Designing an antibody Fv against a bacterial ferredoxin

Our target is a bacterial ferredoxin, a member of a family of small iron-sulfur proteins that carry electrons.

Target sequence: MNNQKPSEPDVELADCIECGVCADLCPDVFEMTDAGYVRVIPQPVYPKDCVDEAIKHCPADCIRWNPQAPAGDES

Starting Fv: VH: QVQLQQSGAELVRAGSSVKMSCKASGYDFTNYLMNWVKQRPGQGLEWIGYIFPPIGTASYNEKFKGKTTLTVDRSSSTAYMQLRSLTSEDAAVYFCARFRTRRDDGKKFGFDSWGQGTTLTVSS VL: DIQMTQTTSSLSASLGDRVTISCRASQDISNKLNWYQQKPDGTVKLLIYYTDKLQSGVPSRFSGSGSGTDYSLTISNLEHEDIATYFCQQLSKMPWTFGGGTKLEIK

Predicted complex (target, then binder):
Amino acid sequence: MNNQKPSEPDVELADCIECGVCADLCPDVFEMTDAGYVRVIPQPVYPKDCVDEAIKHCPADCIRWNPQAPAGDES
Amino acid sequence: QVQLQQSGAELVRAGSSVKMSCKASGYDFTNYLMNWVKQRPGQGLEWIGYIFPPIGTASYNEKFKGKTTLTVDRSSSTAYMQLRSLTSEDAAVYFCARFRTRRDDGKKFGFDSWGQGTTLTVSS
Amino acid sequence: DIQMTQTTSSLSASLGDRVTISCRASQDISNKLNWYQQKPDGTVKLLIYYTDKLQSGVPSRFSGSGSGTDYSLTISNLEHEDIATYFCQQLSKMPWTFGGGTKLEIK
Repeated sequence: MNNQKPSEPDVELADCIECGVCADLCPDVFEMTDAGYVRVIPQPVYPKDCVDEAIKHCPADCIRWNPQAPAGDES
Repeated sequence: QVQLQQSGAELVRAGSSVKMSCKASGYDFTNYLMNWVKQRPGQGLEWIGYIFPPIGTASYNEKFKGKTTLTVDRSSSTAYMQLRSLTSEDAAVYFCARFRTRRDDGKKFGFDSWGQGTTLTVSS
Repeated sequence: DIQMTQTTSSLSASLGDRVTISCRASQDISNKLNWYQQKPDGTVKLLIYYTDKLQSGVPSRFSGSGSGTDYSLTISNLEHEDIATYFCQQLSKMPWTFGGGTKLEIK
């Protein structure tokens, strides 16, 4: 049985230009903080379609899917 | 070839509104933010804001919120900027400029094509 | 807002010279700095993006450098077509802000 946790998006903040496009495309996942940087809103399941659009349209190429560590910590 | 063709010069009375246009051609309008930039005579450039054509959302420099409204017509690949409650401080040249939103190798982000500018004169 | 300062508002130089135009940010912008050229007729084009990357179609005699808060545009072997005003722009934090410009004249 495949019990790996789903991938989650990750943002390389050092590369971010604060354009806000990812938050416009996928507001349930990305938000612009009061400090101006983007953060990933924790979700039980990340919507693939809008995260993929945010990745596709990131001009700084700073968003990617990161595979999470397997649940092997529990073994 | 990429072209951003802006509408002609405007002479408008203080207190009224103006709406200017920027027609895009030669590229996929939906892969770029459309930005607007103000240049007063003898002064530098000020970023006003952008509009993202696929979904029509705009982001504004706080200085220009309340003054400006950005819209698009995707069917004609045209961006619009409306300025309201005009004063002499609004007299300037206004540029549209595109900014690529598709990711690219090498982090190619910048205003890589500019319109020719629209001159706004405000009469008292 | 991040303030971008070009302390030199105008420069005069001779054909064939090397000139350097400076730009300083009020805080670290992590190399997210572009250079634009505005010709006397008002047309604007991107020269350099991300501090030192040359835009397609721009002559290699243009180069950029810098880090942190201090950035420079260098024009080698100055040509008559380089008569223009040069602006830096930061893209680290919105609102994206421009320097005040440096006007280059050739005598």

The site has a nonpolar middle, including I17, C19, V21 and P59, bordered by the acidic D15, E18, D24 and D61 and by K56 and H57. Target residues have no prefix, while binder residues take H: or L: for the heavy or light chain, numbered sequentially along each. Every structure we discuss, and every gain, loss or neutral effect, is a computational estimate rather than a measurement. Each trial edits the best design so far, which we call the reference.

Trial 1. Our model suggests that H:T57I with H:D104E greatly hinders recognition of the target. In the reference, H:T57 in CDR-H2 hydrogen-bonds to D24, while H:D104 in CDR-H3 only grazes D61. The variant has no reliable pose. Isoleucine lacks the hydroxyl for that bond, a plausible cost, though we cannot separate the edits.

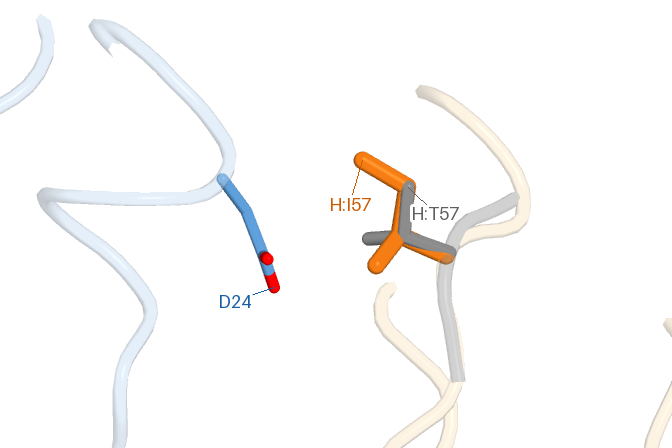
H:T57I near D24, with the variant laid onto the earlier pose; in these close-ups the old side chain is gray, the new one orange and the target residues blue. Only one of the repeated predictions is pictured each time, with dashes for its possible hydrogen bonds; the description keeps to bonds found in a majority of the models.

Trial 2. The predicted outcome of H:F99Y with L:L91A for engagement of the target is a large loss. H:F99 in CDR-H3 rests against I17 and P59, and L:L91 in CDR-L3 brushes I17. Again the model cannot place the variant with confidence. A hydroxyl may be unwelcome on this nonpolar patch, or alanine may leave a gap.

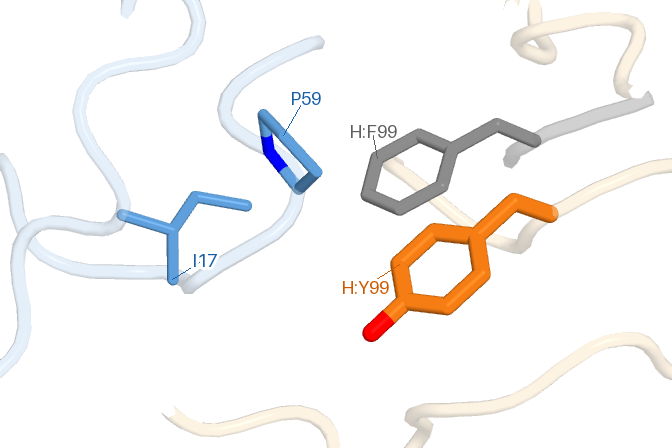
H:F99Y beside I17 and P59.

Trial 3. Variant H:P54Y with L:K93G, assessed against the target, gives a predicted gain in affinity. The CDR-H2 proline makes no lasting contact, whereas tyrosine lies against L25, E53 and H57 and hydrogen-bonds to E53. Glycine in CDR-L3 gives up the lysine's salt bridge with E18 and its hydrogen bond to the A35 backbone. The new aromatic surface probably outweighs those losses. Both edits enter the reference.

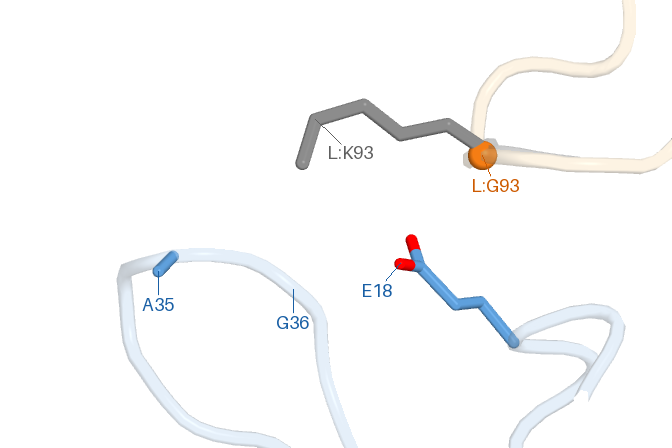
L:K93G with E18, A35 and G36.

Trial 4. Following H:Y50F, H:F52L and H:T101S, this binder is expected to bind less tightly. In CDR-H2, H:F50 touches C19 and V21 but lacks the tyrosine's hydrogen bonds to D24 and the C19 backbone. H:L52 keeps L25 and H57 but loses V21. In CDR-H3, H:S101 lets go of H57 and the C58 backbone. The bond from H:T57 to D24 also disappears, so several losses may add up.

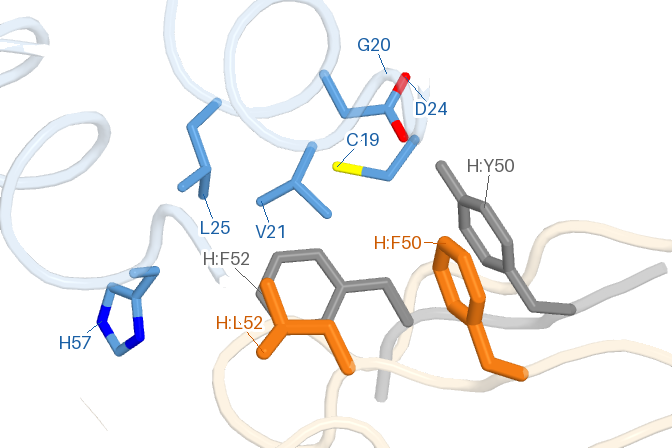
H:Y50F and H:F52L with C19, G20, V21, D24, L25 and H57.

Trial 5. Within the binder, the H:Y50F and H:T57S changes leave predicted affinity about the same. Phenylalanine again trades the tyrosine's hydrogen bonds for nonpolar contact with C19, while serine holds D24 much as threonine does. The tyrosine hydroxyl therefore looks dispensable here. We keep the reference from trial 3.

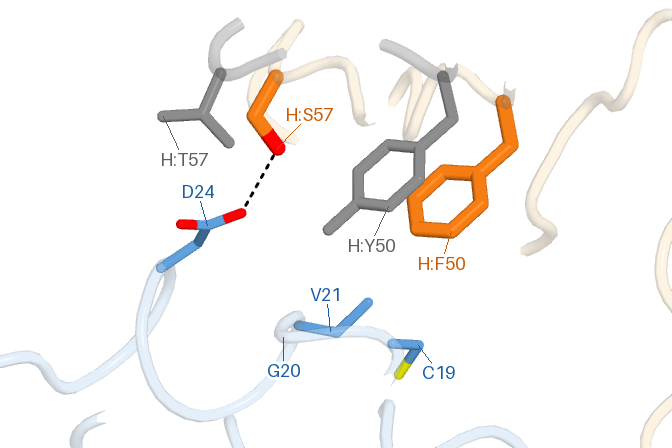
H:Y50F and H:T57S with C19, G20, V21 and D24.

Trial 6. Our model suggests that H:L33F with L:M94Q strongly hinders recognition. H:L33 in CDR-H1 sits against V21, and L:M94 in CDR-L3 lies along E18 and C19. No dependable pose emerges for the variant. The ring may be too bulky, or glutamine too polar to replace methionine.

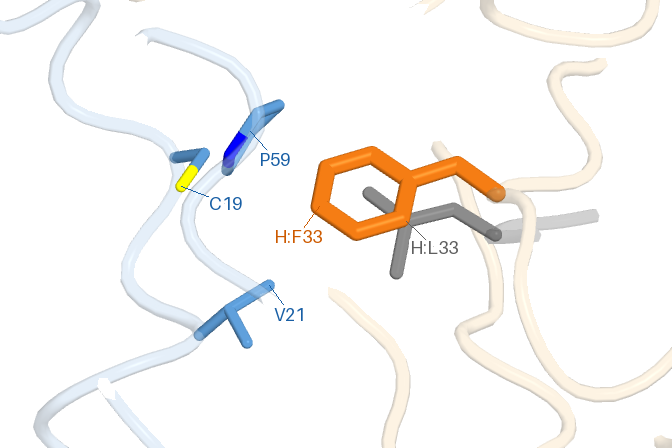
H:L33F near C19, V21 and P59.

Trial 7. For H:Y50F with H:F99L, the predicted outcome is improved engagement. H:F50 meets C19 without the old hydrogen bonds, and H:L99 only skims I17, where phenylalanine covered I17 and P59. These thinner contacts do not explain the gain. Since H:Y50F was part of a neutral pair in trial 5, the leucine may be responsible, but it is never tested alone. We carry both edits forward.

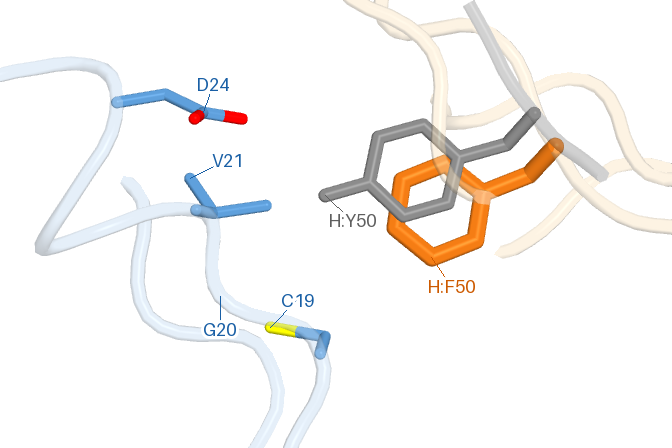
H:Y50F with C19, G20, V21 and D24.

Trial 8. The variant combining H:L33F, H:R103Y and L:S92T shows a large loss in computed affinity. H:F33 reaches beyond V21 to H57 and P59, but the pose shifts and H:Y54 loses its bond to E53. In CDR-H3, H:Y103 forfeits the arginine's salt bridge with D61 and its backbone bond with K56. Position L:92 remains a glancing contact. Extra contact at one position evidently need not improve the whole interface.

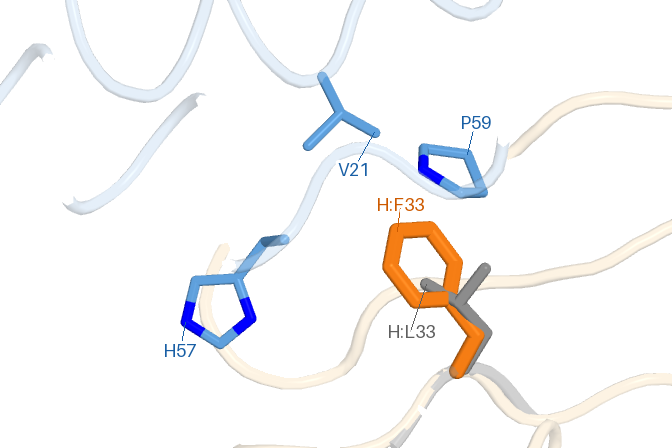
H:L33F with V21, H57 and P59, the old binder laid onto the new pose.

Trial 9. Following H:T57R and L:M94H, the binder is predicted to hold the target less tightly. Arginine turns the hydrogen bond with D24 into a salt bridge. Histidine still touches E18, but loses the methionine's contact with C19 and its backbone hydrogen bond to E18. H:T101 also releases H57 and C58. The new charge pair apparently cannot make up for this.

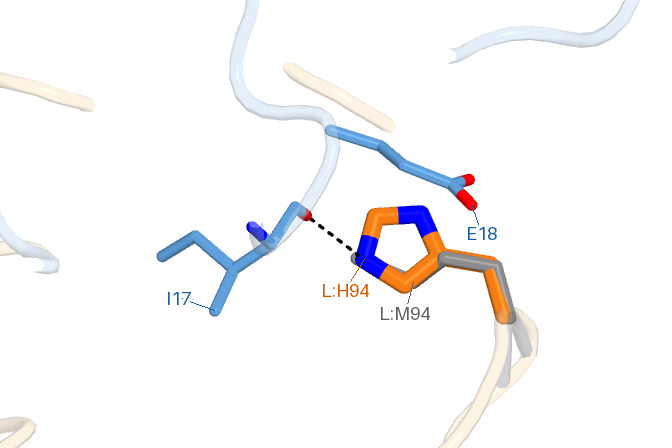
L:M94H with I17 and E18, the old binder laid onto the new pose.

Trial 10. Within CDR-H3, the H:R100S, H:T101S and H:F109I changes greatly increase predicted affinity. Position H:100 grazes P59 before and after, and H:S101 gives up the threonine's hold on H57 and C58. H:I109 covers I17 and P59, where phenylalanine covered I17 and A60. Elsewhere, H:N31 gains a hydrogen bond to H57, H:L33 reaches P59, and H:F50 reaches V21. Smaller side chains may let the surrounding loops settle closer. All three edits join the reference.

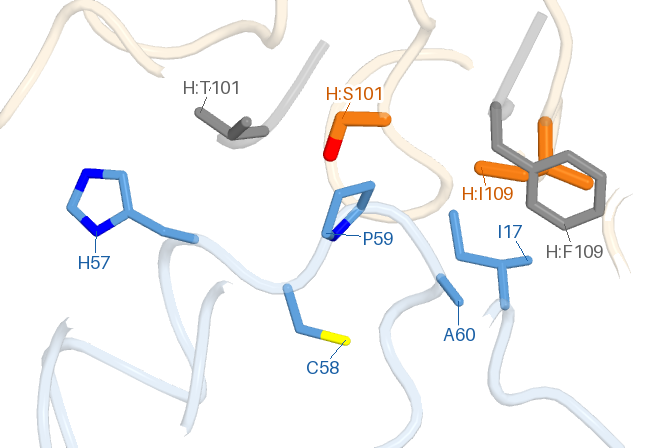
H:F109I and H:T101S with I17, H57, C58, P59 and A60.

Trial 11. Our model suggests that H:R103N with L:G93A weakens recognition. The arginine lies against D61, whereas the shorter, neutral asparagine finds no stable partner. Alanine, like glycine, hardly meets E18, but nearby L:L91 loses I17. H:R102 picks up contact with D61, seemingly without compensating.

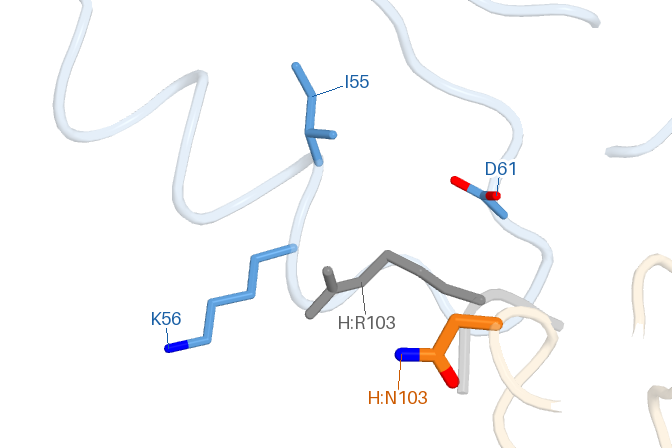
H:R103N with I55, K56 and D61.

Trial 12. The modelled outcome of H:F52Y with H:T57Q is a loss of engagement. Tyrosine keeps V21 and H57 and adds a hydrogen bond to H57, but L25 is lost, as is the bond from H:N31 to H57. The longer glutamine scarcely reaches D24, which threonine held by a hydrogen bond. The new bond seems a poor exchange.

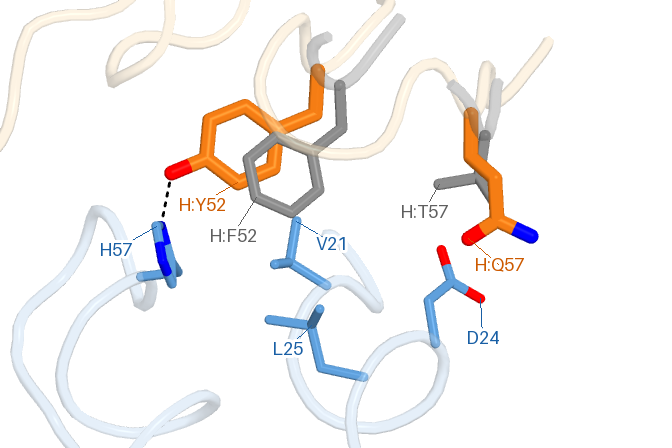
H:F52Y and H:T57Q with V21, D24, L25 and H57.

Trial 13. Variant H:L33Y with H:R103F and L:Y50V shows a large drop in predicted affinity. In the reference, H:L33 covers V21 and P59, H:R103 meets D61, and L:Y50 in CDR-L2 brushes A14 and D15. The variant cannot be placed reliably. As in trial 8, aromatic rings replace both the leucine and the arginine, and either could be the problem.

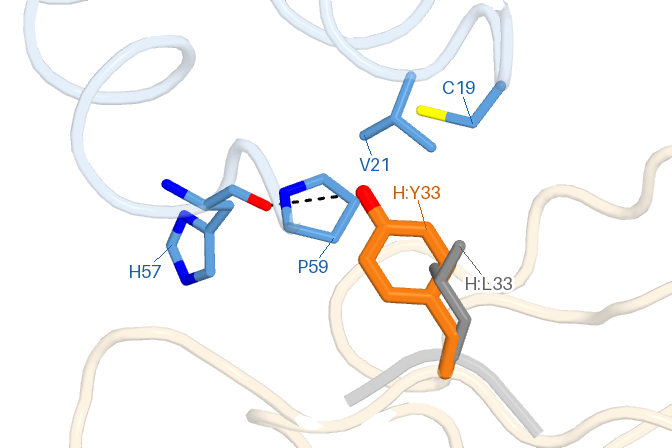
H:L33Y near C19, V21, H57 and P59.

Trial 14. Following H:L33S, H:Y54R and L:Y50R, we expect much weaker binding. Serine loses P59 and almost all contact with V21. H:R54 hydrogen-bonds to H57 but abandons L25 and E53, and H:N31 loses its own bond to H57. L:R50 gains a salt bridge with D15, which apparently does not repay the lost packing.

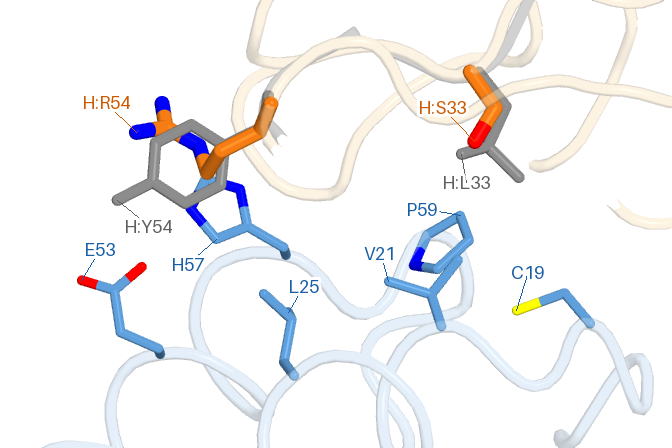
H:Y54R and H:L33S with C19, V21, L25, E53, H57 and P59.

Trial 15. Within the binder, the H:N31L and H:F52Y changes sharply decrease predicted affinity. Leucine in CDR-H1 cannot make the asparagine's hydrogen bond and only grazes H57. H:Y52 bonds to H57 but leaves L25. The same exchange occurs in trial 12, which suggests that H:F52 and H:N31 suit this surface better.

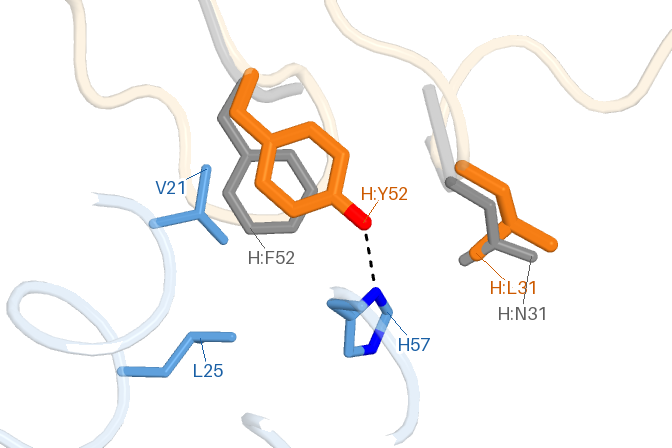
H:F52Y and H:N31L with V21, L25 and H57.

The best design overall comes from trial 10 and carries H:Y50F, H:P54Y, H:F99L, H:R100S, H:T101S, H:F109I and L:K93G. It is predicted to bind far better than the start, with a confidently modelled interface.

Final Fv: VH: QVQLQQSGAELVRAGSSVKMSCKASGYDFTNYLMNWVKQRPGQGLEWIGFIFPYIGTASYNEKFKGKTTLTVDRSSSTAYMQLRSLTSEDAAVYFCARLSSRRDDGKKIGFDSWGQGTTLTVSS VL: DIQMTQTTSSLSASLGDRVTISCRASQDISNKLNWYQQKPDGTVKLLIYYTDKLQSGVPSRFSGSGSGTDYSLTISNLEHEDIATYFCQQLSGMPWTFGGGTKLEIK

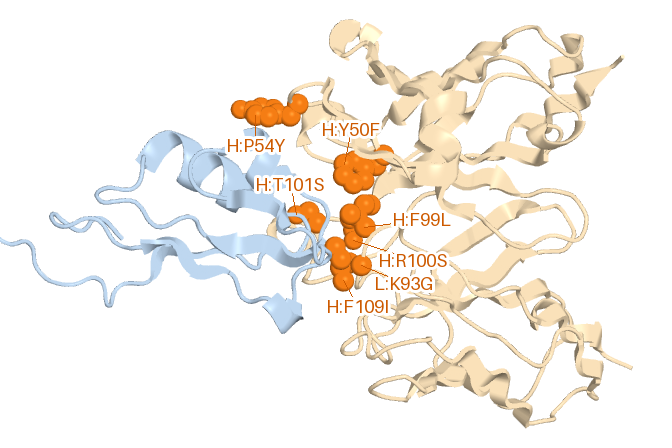
The final complex, with the target pale blue, the binder pale orange and the side chains that differ from the start as orange spheres.

So what does this target want? Our edits come in groups, so preferences at single positions are inferences. Over I17, C19, V21 and P59, the predictions favor well-fitted nonpolar side chains: leucine at H:33 and H:99, isoleucine at H:109, phenylalanine at H:50, methionine at L:94 and the unedited L:W96. Against L25 and H57 they favor aromatic rings, with H:F52 also covering V21 and H:Y54 bonding to E53. Small residues suit H:100 and H:101.

Around the rim, they favor asparagine at H:31 for H57, a short hydroxyl side chain at H:57 for D24, and arginine at H:103 beside D61. The unedited H:R102 forms a salt bridge with D15 and bonds to the backbone of P59 and A60, while L:K32 bonds to the backbone of L13, A14 and C16.

The predictions argue against aromatic rings or serine at H:33, leucine or tyrosine at H:52, and giving up existing packing to gain a salt bridge or hydrogen bond.